# Nanobody mutations against a RelE/StbE family toxin

The starting design was a nanobody (VHH) seated against helices and a strand of its target, a bacterial type II toxin-antitoxin mRNA interferase of the RelE/StbE family.

Target: MYTLSWSNGFRRGFKKATRKDPVLQEKIFSALEKLSREPFDPSLKAHKLHGKLIGLWACQVEYDCRIVFTFDKDPDSGKDLIVLVDIGKHDEVY

Starting design: EVQLVESGGGLVQAGGSLRLFCAASGFTGEILLMAWLRQAPGKRREWVAYINMFEDEYYADSVRDRFTISRDNAKNTVSLQMNSLKPEDTAIYFCAARPLTGSGSLRDEDALKHWGQGTQVTVSS

Folding the sequences together gives this model.
Amino acid sequence: MYTLSWSNGFRRGFKKATRKDPVLQEKIFSALEKLSREPFDPSLKAHKLHGKLIGLWACQVEYDCRIVFTFDKDPDSGKDLIVLVDIGKHDEVY
Amino acid sequence: EVQLVESGGGLVQAGGSLRLFCAASGFTGEILLMAWLRQAPGKRREWVAYINMFEDEYYADSVRDRFTISRDNAKNTVSLQMNSLKPEDTAIYFCAARPLTGSGSLRDEDALKHWGQGTQVTVSS
């Protein structure tokens, strides 16, 4: 099980994507639960990114909504982390 | 075991302010949102405000611009600053939490798995 952490960029992307869209908000939280528990669940379609985004991963929330994240370890607690980097439409996060 | 304990309630004159606190302990996972609800005598319990894990804040129309919810992840606390209080704000105020692992809609009370005992707020005219 992974502990979630997030950037200010992710917070802004989340707010933009879910403004006036409570259905998408629920889908994002469902994906985050699954990501924290089982990041390679087939429904997430998690995959490595390449080029300028090397070292990052993406997973799918819905048709045109992606979460960009990476794996890390908390040096103080030793916990495995998923760091949420960005969220939004495919054109906006790649 | 997750426990939520409210404090800060009391008697205040109309136009006054109070700050409610909710201390949370026993987290084993992420908390999707923390909320304040209230129940006046003879009325249904109603949502007052909630704040999700990304610190987005949501308010009932009746308290918008008067109340401010905030969350301190380092202290595992949530608070409700209540300004310009009115007699109709008189109620028992409950702190509640929805875990990330739960299911349901964001404003579904059944998804709030953890509840405090409540703290009384009384606003005199």

Numbering is sequential along each chain rather than by an antibody scheme. Binder CDR2 placed Met53 and Phe54 on a hydrophobic target patch around Trp6, Phe10, Phe14 and Phe29. CDR1 reached the strand at target Leu4, while CDR3 lay along the helix bearing target Gln25, Glu26 and Glu33. All structures and effects on binding were computed, not measured.

1. Phe54→Met/Thr101→His changed a CDR2 ring nestled among target Trp6, Phe10, Phe14, Phe29, Leu32 and Leu84, and a CDR3 residue that grazed target Glu33. Predicted affinity decreased, and the start remained the working design. The variant could not be placed reliably. Losing the ring was a plausible cause, though neither mutation was isolated.

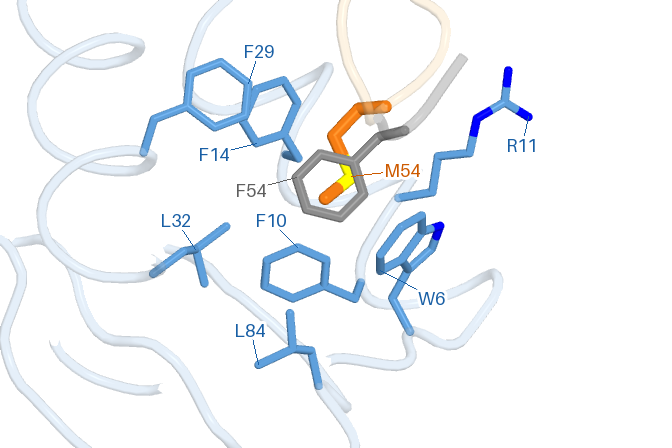
Phe54→Met, with the old side chain gray, the new one orange, and target residues including Trp6, Phe10 and Phe14 blue. In every panel, a dashed line is a polar contact in that particular model; only those that persist from model to model count as bonds in the text.

2. Glu30→Gln altered a CDR1 residue that rested on target Leu4 and hydrogen-bonded to its backbone. The calculation favored this variant, which became the working design. Gln30 kept both contacts and added target Thr3, while binder Leu100 moved from target Phe29 to Leu4. A neutral amide, able to both donate and accept hydrogen bonds, probably suited the strand's backbone better than a carboxylate.

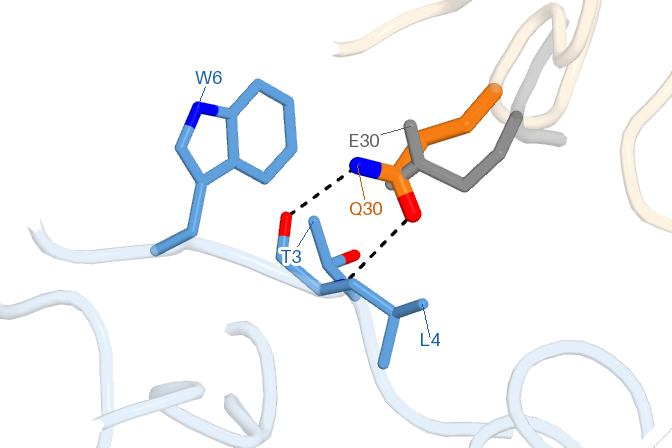
Glu30→Gln beside target Thr3, Leu4 and Trp6.

3. Asn52→Asp/Ser105→Pro replaced a CDR2 residue lying against target Phe29 and a CDR3 residue brushing target Glu26. Computed binding was about the same, so neither mutation was kept. Asp52 added a hydrogen bond to target Gln25, but binder Leu106 lost its packing against target Glu26, perhaps cancelling the gain.

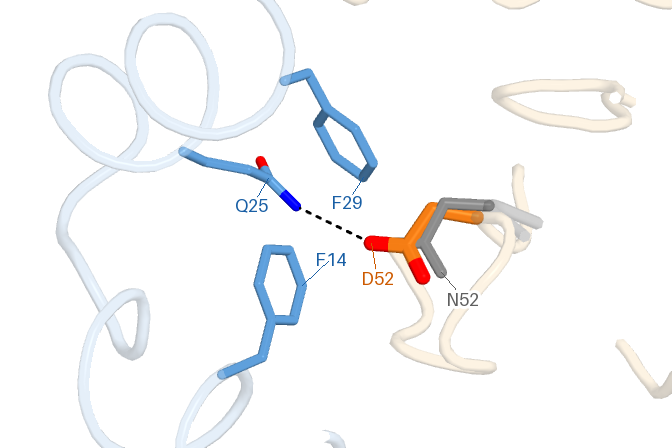
Asn52→Asp with target Phe14, Gln25 and Phe29.

4. Asn52→Asp/Asp56→Val/Thr101→Ser changed two CDR2 residues that contacted target Phe29 and Phe14, respectively, and a threonine skimming target Met1 and Glu33. The combination was predicted to improve binding and was carried forward. Asp52 gained target Phe14 and a hydrogen bond to Gln25, Val56 covered target Phe14 and Lys15, and Ser101 stayed peripheral. Valine plausibly suited its aromatic neighbor better than aspartate had, but no single mutation could be credited.

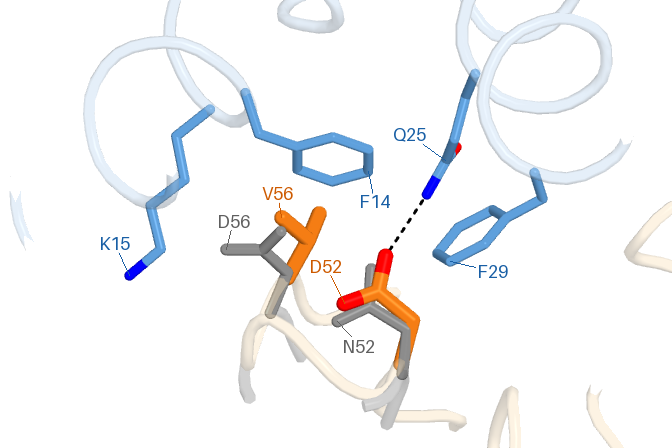
Asn52→Asp/Asp56→Val with target Phe14, Lys15, Gln25 and Phe29.

5. Gly29→Ser/Gln30→Glu/Ser101→Thr altered a CDR1 glycine with no lasting contact, the glutamine bonded to target Leu4, and the serine near target Glu33. Computed binding went down sharply. Ser29 and Thr101 made little or no contact, while Glu30 lost the backbone hydrogen bond and only grazed the strand. In light of variant 2, the returning charge was the likeliest cause.

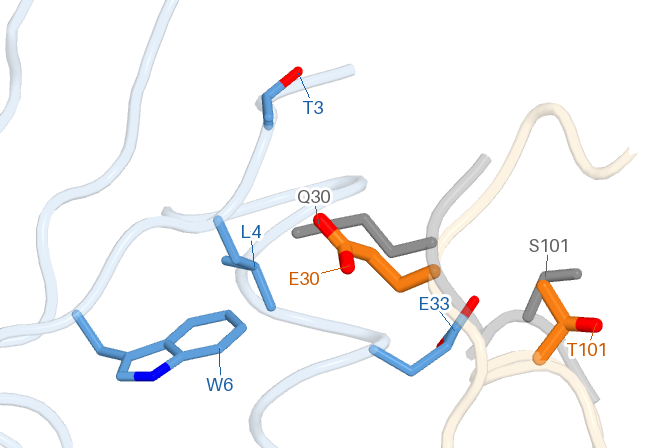
Gln30→Glu/Ser101→Thr with target Thr3, Leu4, Trp6 and Glu33.

6. Leu106→Ile changed a CDR3 residue that lay against target Gln25, Glu26 and Phe29, its backbone hydrogen-bonded to Glu26. Predicted affinity was essentially unchanged, and leucine stayed. Isoleucine made the same contacts, suggesting that side-chain branching mattered little here.

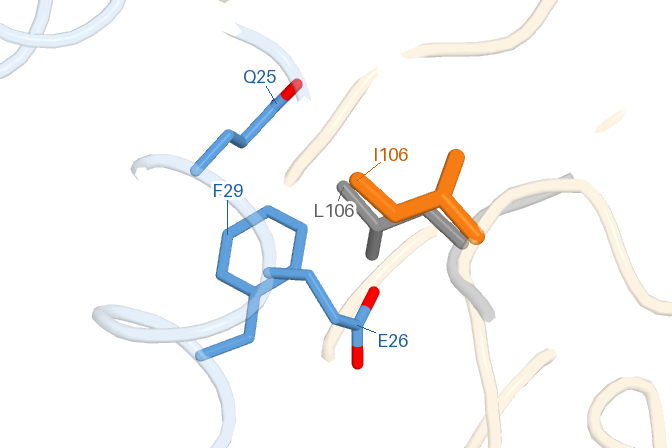
Leu106→Ile with target Gln25, Glu26 and Phe29.

7. Gly29→Asn/Leu32→Pro/Ser105→Pro replaced the noncontacting glycine, a CDR1 leucine on target Phe29, and a serine now hydrogen-bonded to target Glu26. The calculation disfavored the set. Asn29 brushed target Met1 and Pro32 still met target Phe29. Pro105 touched target Glu26, but the hydrogen bonds to it from binder positions 105 and 106 disappeared. Those losses, or proline's constraint on either loop, may have been responsible.

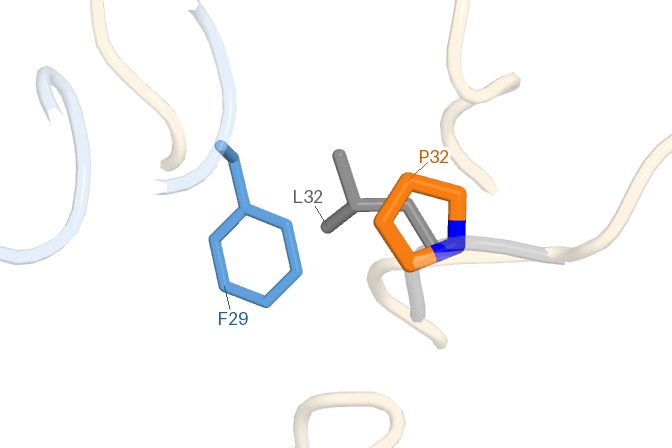
Binder Leu32→Pro beside target Phe29.

8. Gln30→Ile exchanged the amide bonded to the backbone of target Leu4 for a hydrocarbon. This was predicted to impair binding. Ile30 still rested on that leucine but could not form the hydrogen bond, which suggested that packing alone was insufficient at this position.

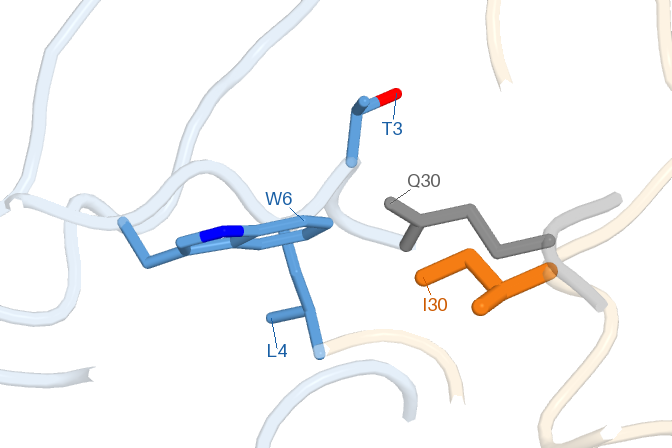
Gln30→Ile with target Thr3, Leu4 and Trp6.

9. Asp52→Val replaced the CDR2 residue that touched target Phe14 and Phe29 and hydrogen-bonded to Gln25. Predicted affinity decreased greatly, and no dependable binding geometry emerged. Since asparagine and aspartate had both been accommodated, the position probably needed a small polar side chain, possibly to maintain the loop's shape.

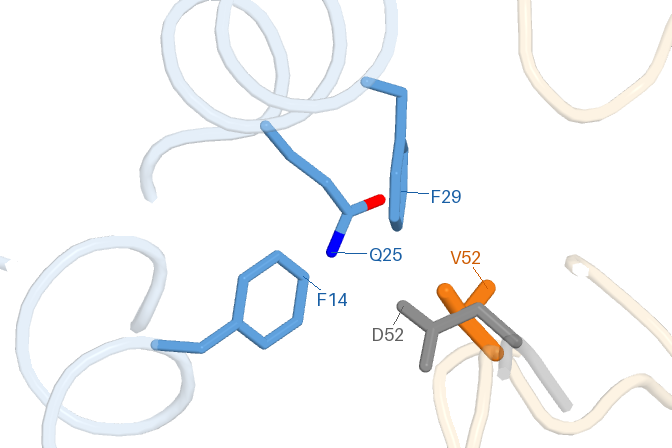
Asp52→Val with target Phe14, Gln25 and Phe29.

10. Gln30→Glu/Met53→Ile changed the glutamine on target Leu4 and a CDR2 methionine spanning target Trp6 and Phe29. The pair was computed to be strongly unfavorable. Glu30 lost its hydrogen bond, Ile53 reached only target Trp6, and binder Asp52 released target Gln25. Glutamate was already suspect, and the shorter, branched isoleucine may have added to the cost.

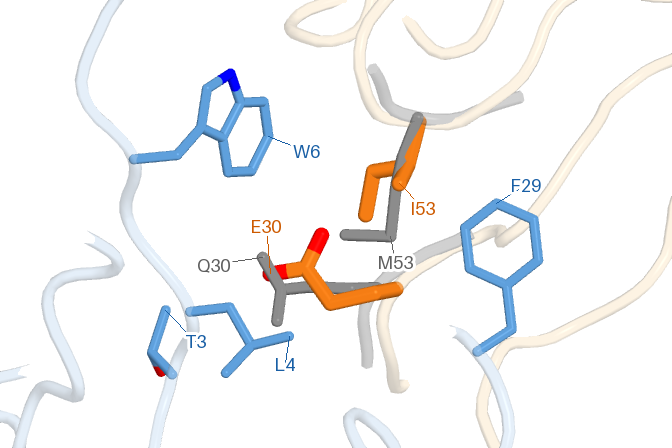
Gln30→Glu/Met53→Ile with target Thr3, Leu4, Trp6 and Phe29.

11. Ser105→Asp altered the CDR3 serine that hydrogen-bonded to target Glu26. Computed binding hardly moved, and the working design stood. Asp105 put a negative charge near that glutamate, but binder Arg98 gained a salt bridge to the same residue, possibly offsetting the repulsion.

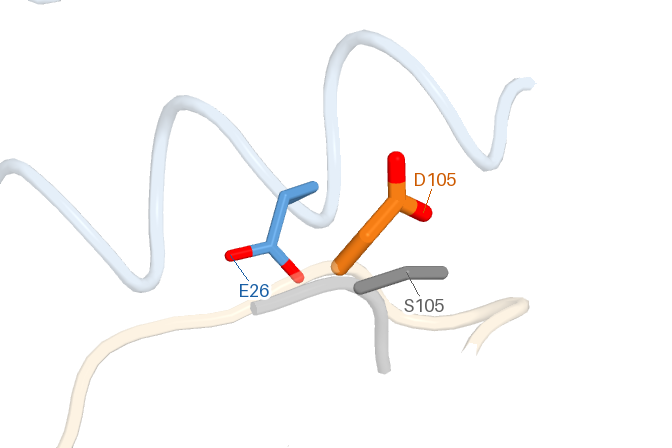
Ser105→Asp beside target Glu26.

12. Leu32→Val/Glu55→Arg/Arg107→Tyr replaced the leucine on target Phe29, a CDR2 glutamate grazing target Arg11 and Lys15, and a CDR3 arginine without a steady partner. The variant was disfavored by the calculation. Val32 met target Trp6 and Phe29, while the other two new residues made no lasting contact. The nanobody shifted, and its Asp52 lost target Gln25 and Phe29. Repulsion between Arg55 and the target's nearby positive charges may have contributed.

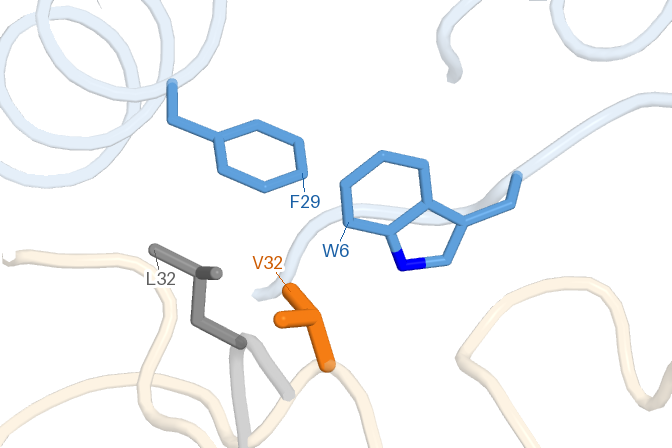
Binder Leu32→Val with target Trp6 and Phe29.

13. Gln30→Asn/Met53→Tyr/Phe54→Leu changed the glutamine bonded to target Leu4 and both residues on the patch around target Trp6 and Phe29. Predicted affinity decreased steeply. The complex was too uncertain for contacts to be assigned. A shorter amide, extra bulk at 53 and the missing ring at 54 could each have spoiled the fit.

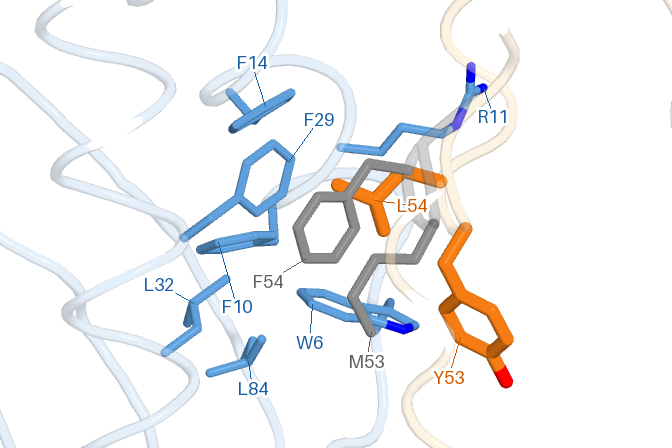
Met53→Tyr/Phe54→Leu with target residues including Trp6, Phe10, Phe14 and Phe29.

14. Ser105→Thr/Leu106→Gln replaced two CDR3 residues hydrogen-bonded to target Glu26, the leucine also lying against target Gln25 and Phe29. Computed binding went up, and this became the working design. Neither new residue held a steady contact. Elsewhere, binder Tyr50 took over from Asp52 in bonding to target Gln25. Binder Met53 and Phe54 left target Phe29, gaining target Leu4 and a backbone hydrogen bond to target Arg11, respectively. CDR2 may have settled more comfortably, but the contacts did not clearly explain the gain.

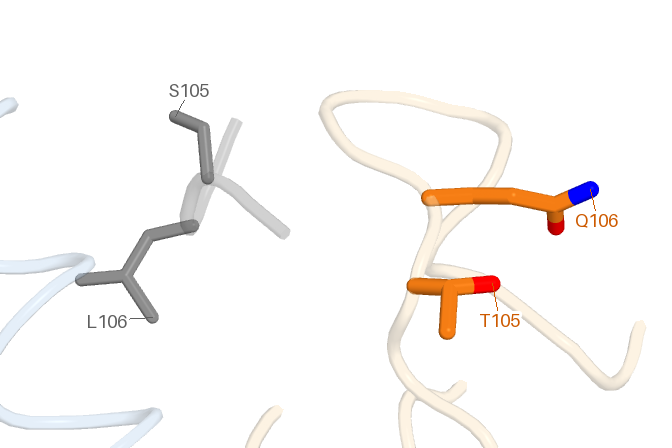
Ser105→Thr/Leu106→Gln, with the old binder laid onto the new pose and no target residue near enough to draw.

15. Met53→Ile/Val56→Gln altered the methionine now on target Leu4 and Trp6 and the valine on target Phe14 and Lys15. The pair was predicted to impair binding severely. Ile53 kept only target Trp6. Gln56 retained target Lys15 and hydrogen-bonded to Thr18, but both it and binder Asp52 lost target Phe14. The new polar contact apparently could not repay the lost hydrophobic packing.

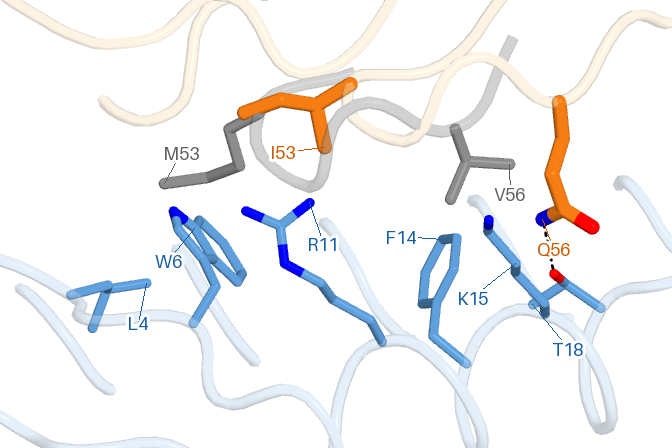
Met53→Ile/Val56→Gln with target residues including Leu4, Trp6, Phe14, Lys15 and Thr18.

16. Glu55→Gln/Val56→Met changed a glutamate whose backbone bonded to target Arg11, and the valine on target Phe14 and Lys15. The calculation showed no clear preference, so neither mutation was adopted. Gln55 only grazed target Arg11, while Met56 reached it and preserved valine's contacts. Position 56 seemed to tolerate a longer side chain that stayed hydrophobic.

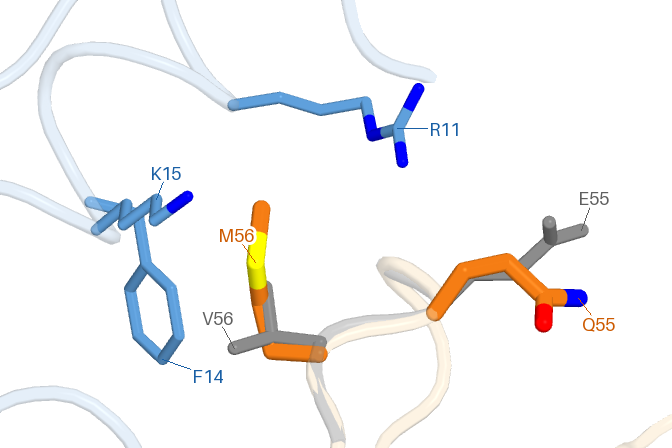
Glu55→Gln/Val56→Met with target Arg11, Phe14 and Lys15.

17. Phe54→Val replaced the ring lying among target Trp6, Phe10, Phe14, Leu32 and Leu84. It was computed to be highly unfavorable. Val54 touched target Trp6, Phe10, Arg11 and Phe14 but reached neither leucine, probably leaving the pocket partly empty. A new salt bridge from binder Arg107 to target Glu26 did not compensate.

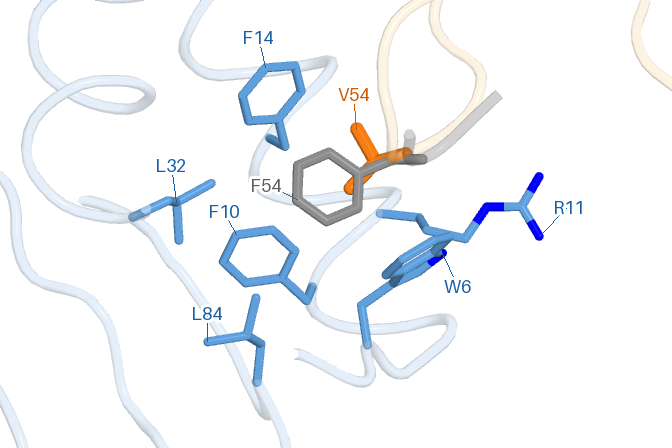
Phe54→Val with target Trp6, Phe10, Arg11, Phe14, Leu32 and Leu84.

The best design was variant 14, carrying Glu30→Gln/Asn52→Asp/Asp56→Val/Thr101→Ser/Ser105→Thr/Leu106→Gln. Its predicted binding was far better than that of the start, and its interface was modelled with confidence.

Final design: EVQLVESGGGLVQAGGSLRLFCAASGFTGQILLMAWLRQAPGKRREWVAYIDMFEVEYYADSVRDRFTISRDNAKNTVSLQMNSLKPEDTAIYFCAARPLSGSGTQRDEDALKHWGQGTQVTVSS

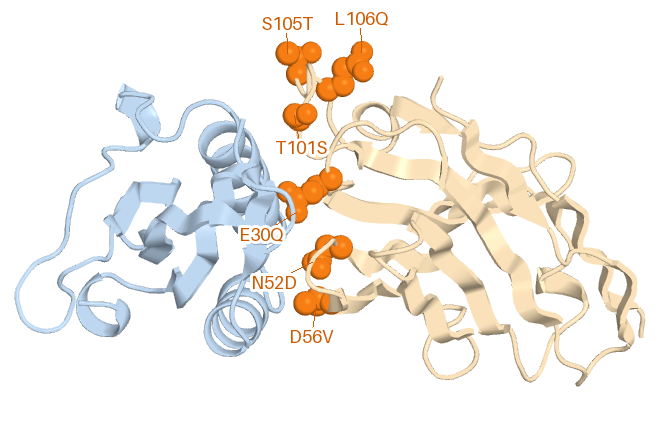
The final complex, with the target pale blue, the binder pale orange, and side chains that differ from the start as orange spheres.

Overall, the predictions favored a binder that filled the target's hydrophobic patch with CDR2. That meant a large aromatic at binder position 54, flanked by methionine at 53 and a hydrophobic residue at 56 over target Phe14, although neither flanking position was changed alone. They also favored a small polar residue at 52 and glutamine at 30, bonded to the backbone of target Leu4. Around this core, binder Tyr50 and Tyr58 hydrogen-bonded to target Gln25, binder Arg98 paired with target Glu26, and binder Leu32 and Leu100 added packing. Binder positions 105 and 106 needed no direct contact.

The changes to avoid in the binder, according to the predictions, were a smaller nonaromatic residue at 54, valine at 52, and glutamate or isoleucine at 30. Isoleucine at 53, arginine at 55, glutamine at 56 and replacements at 32 were also disfavored, though each was tried only alongside other mutations.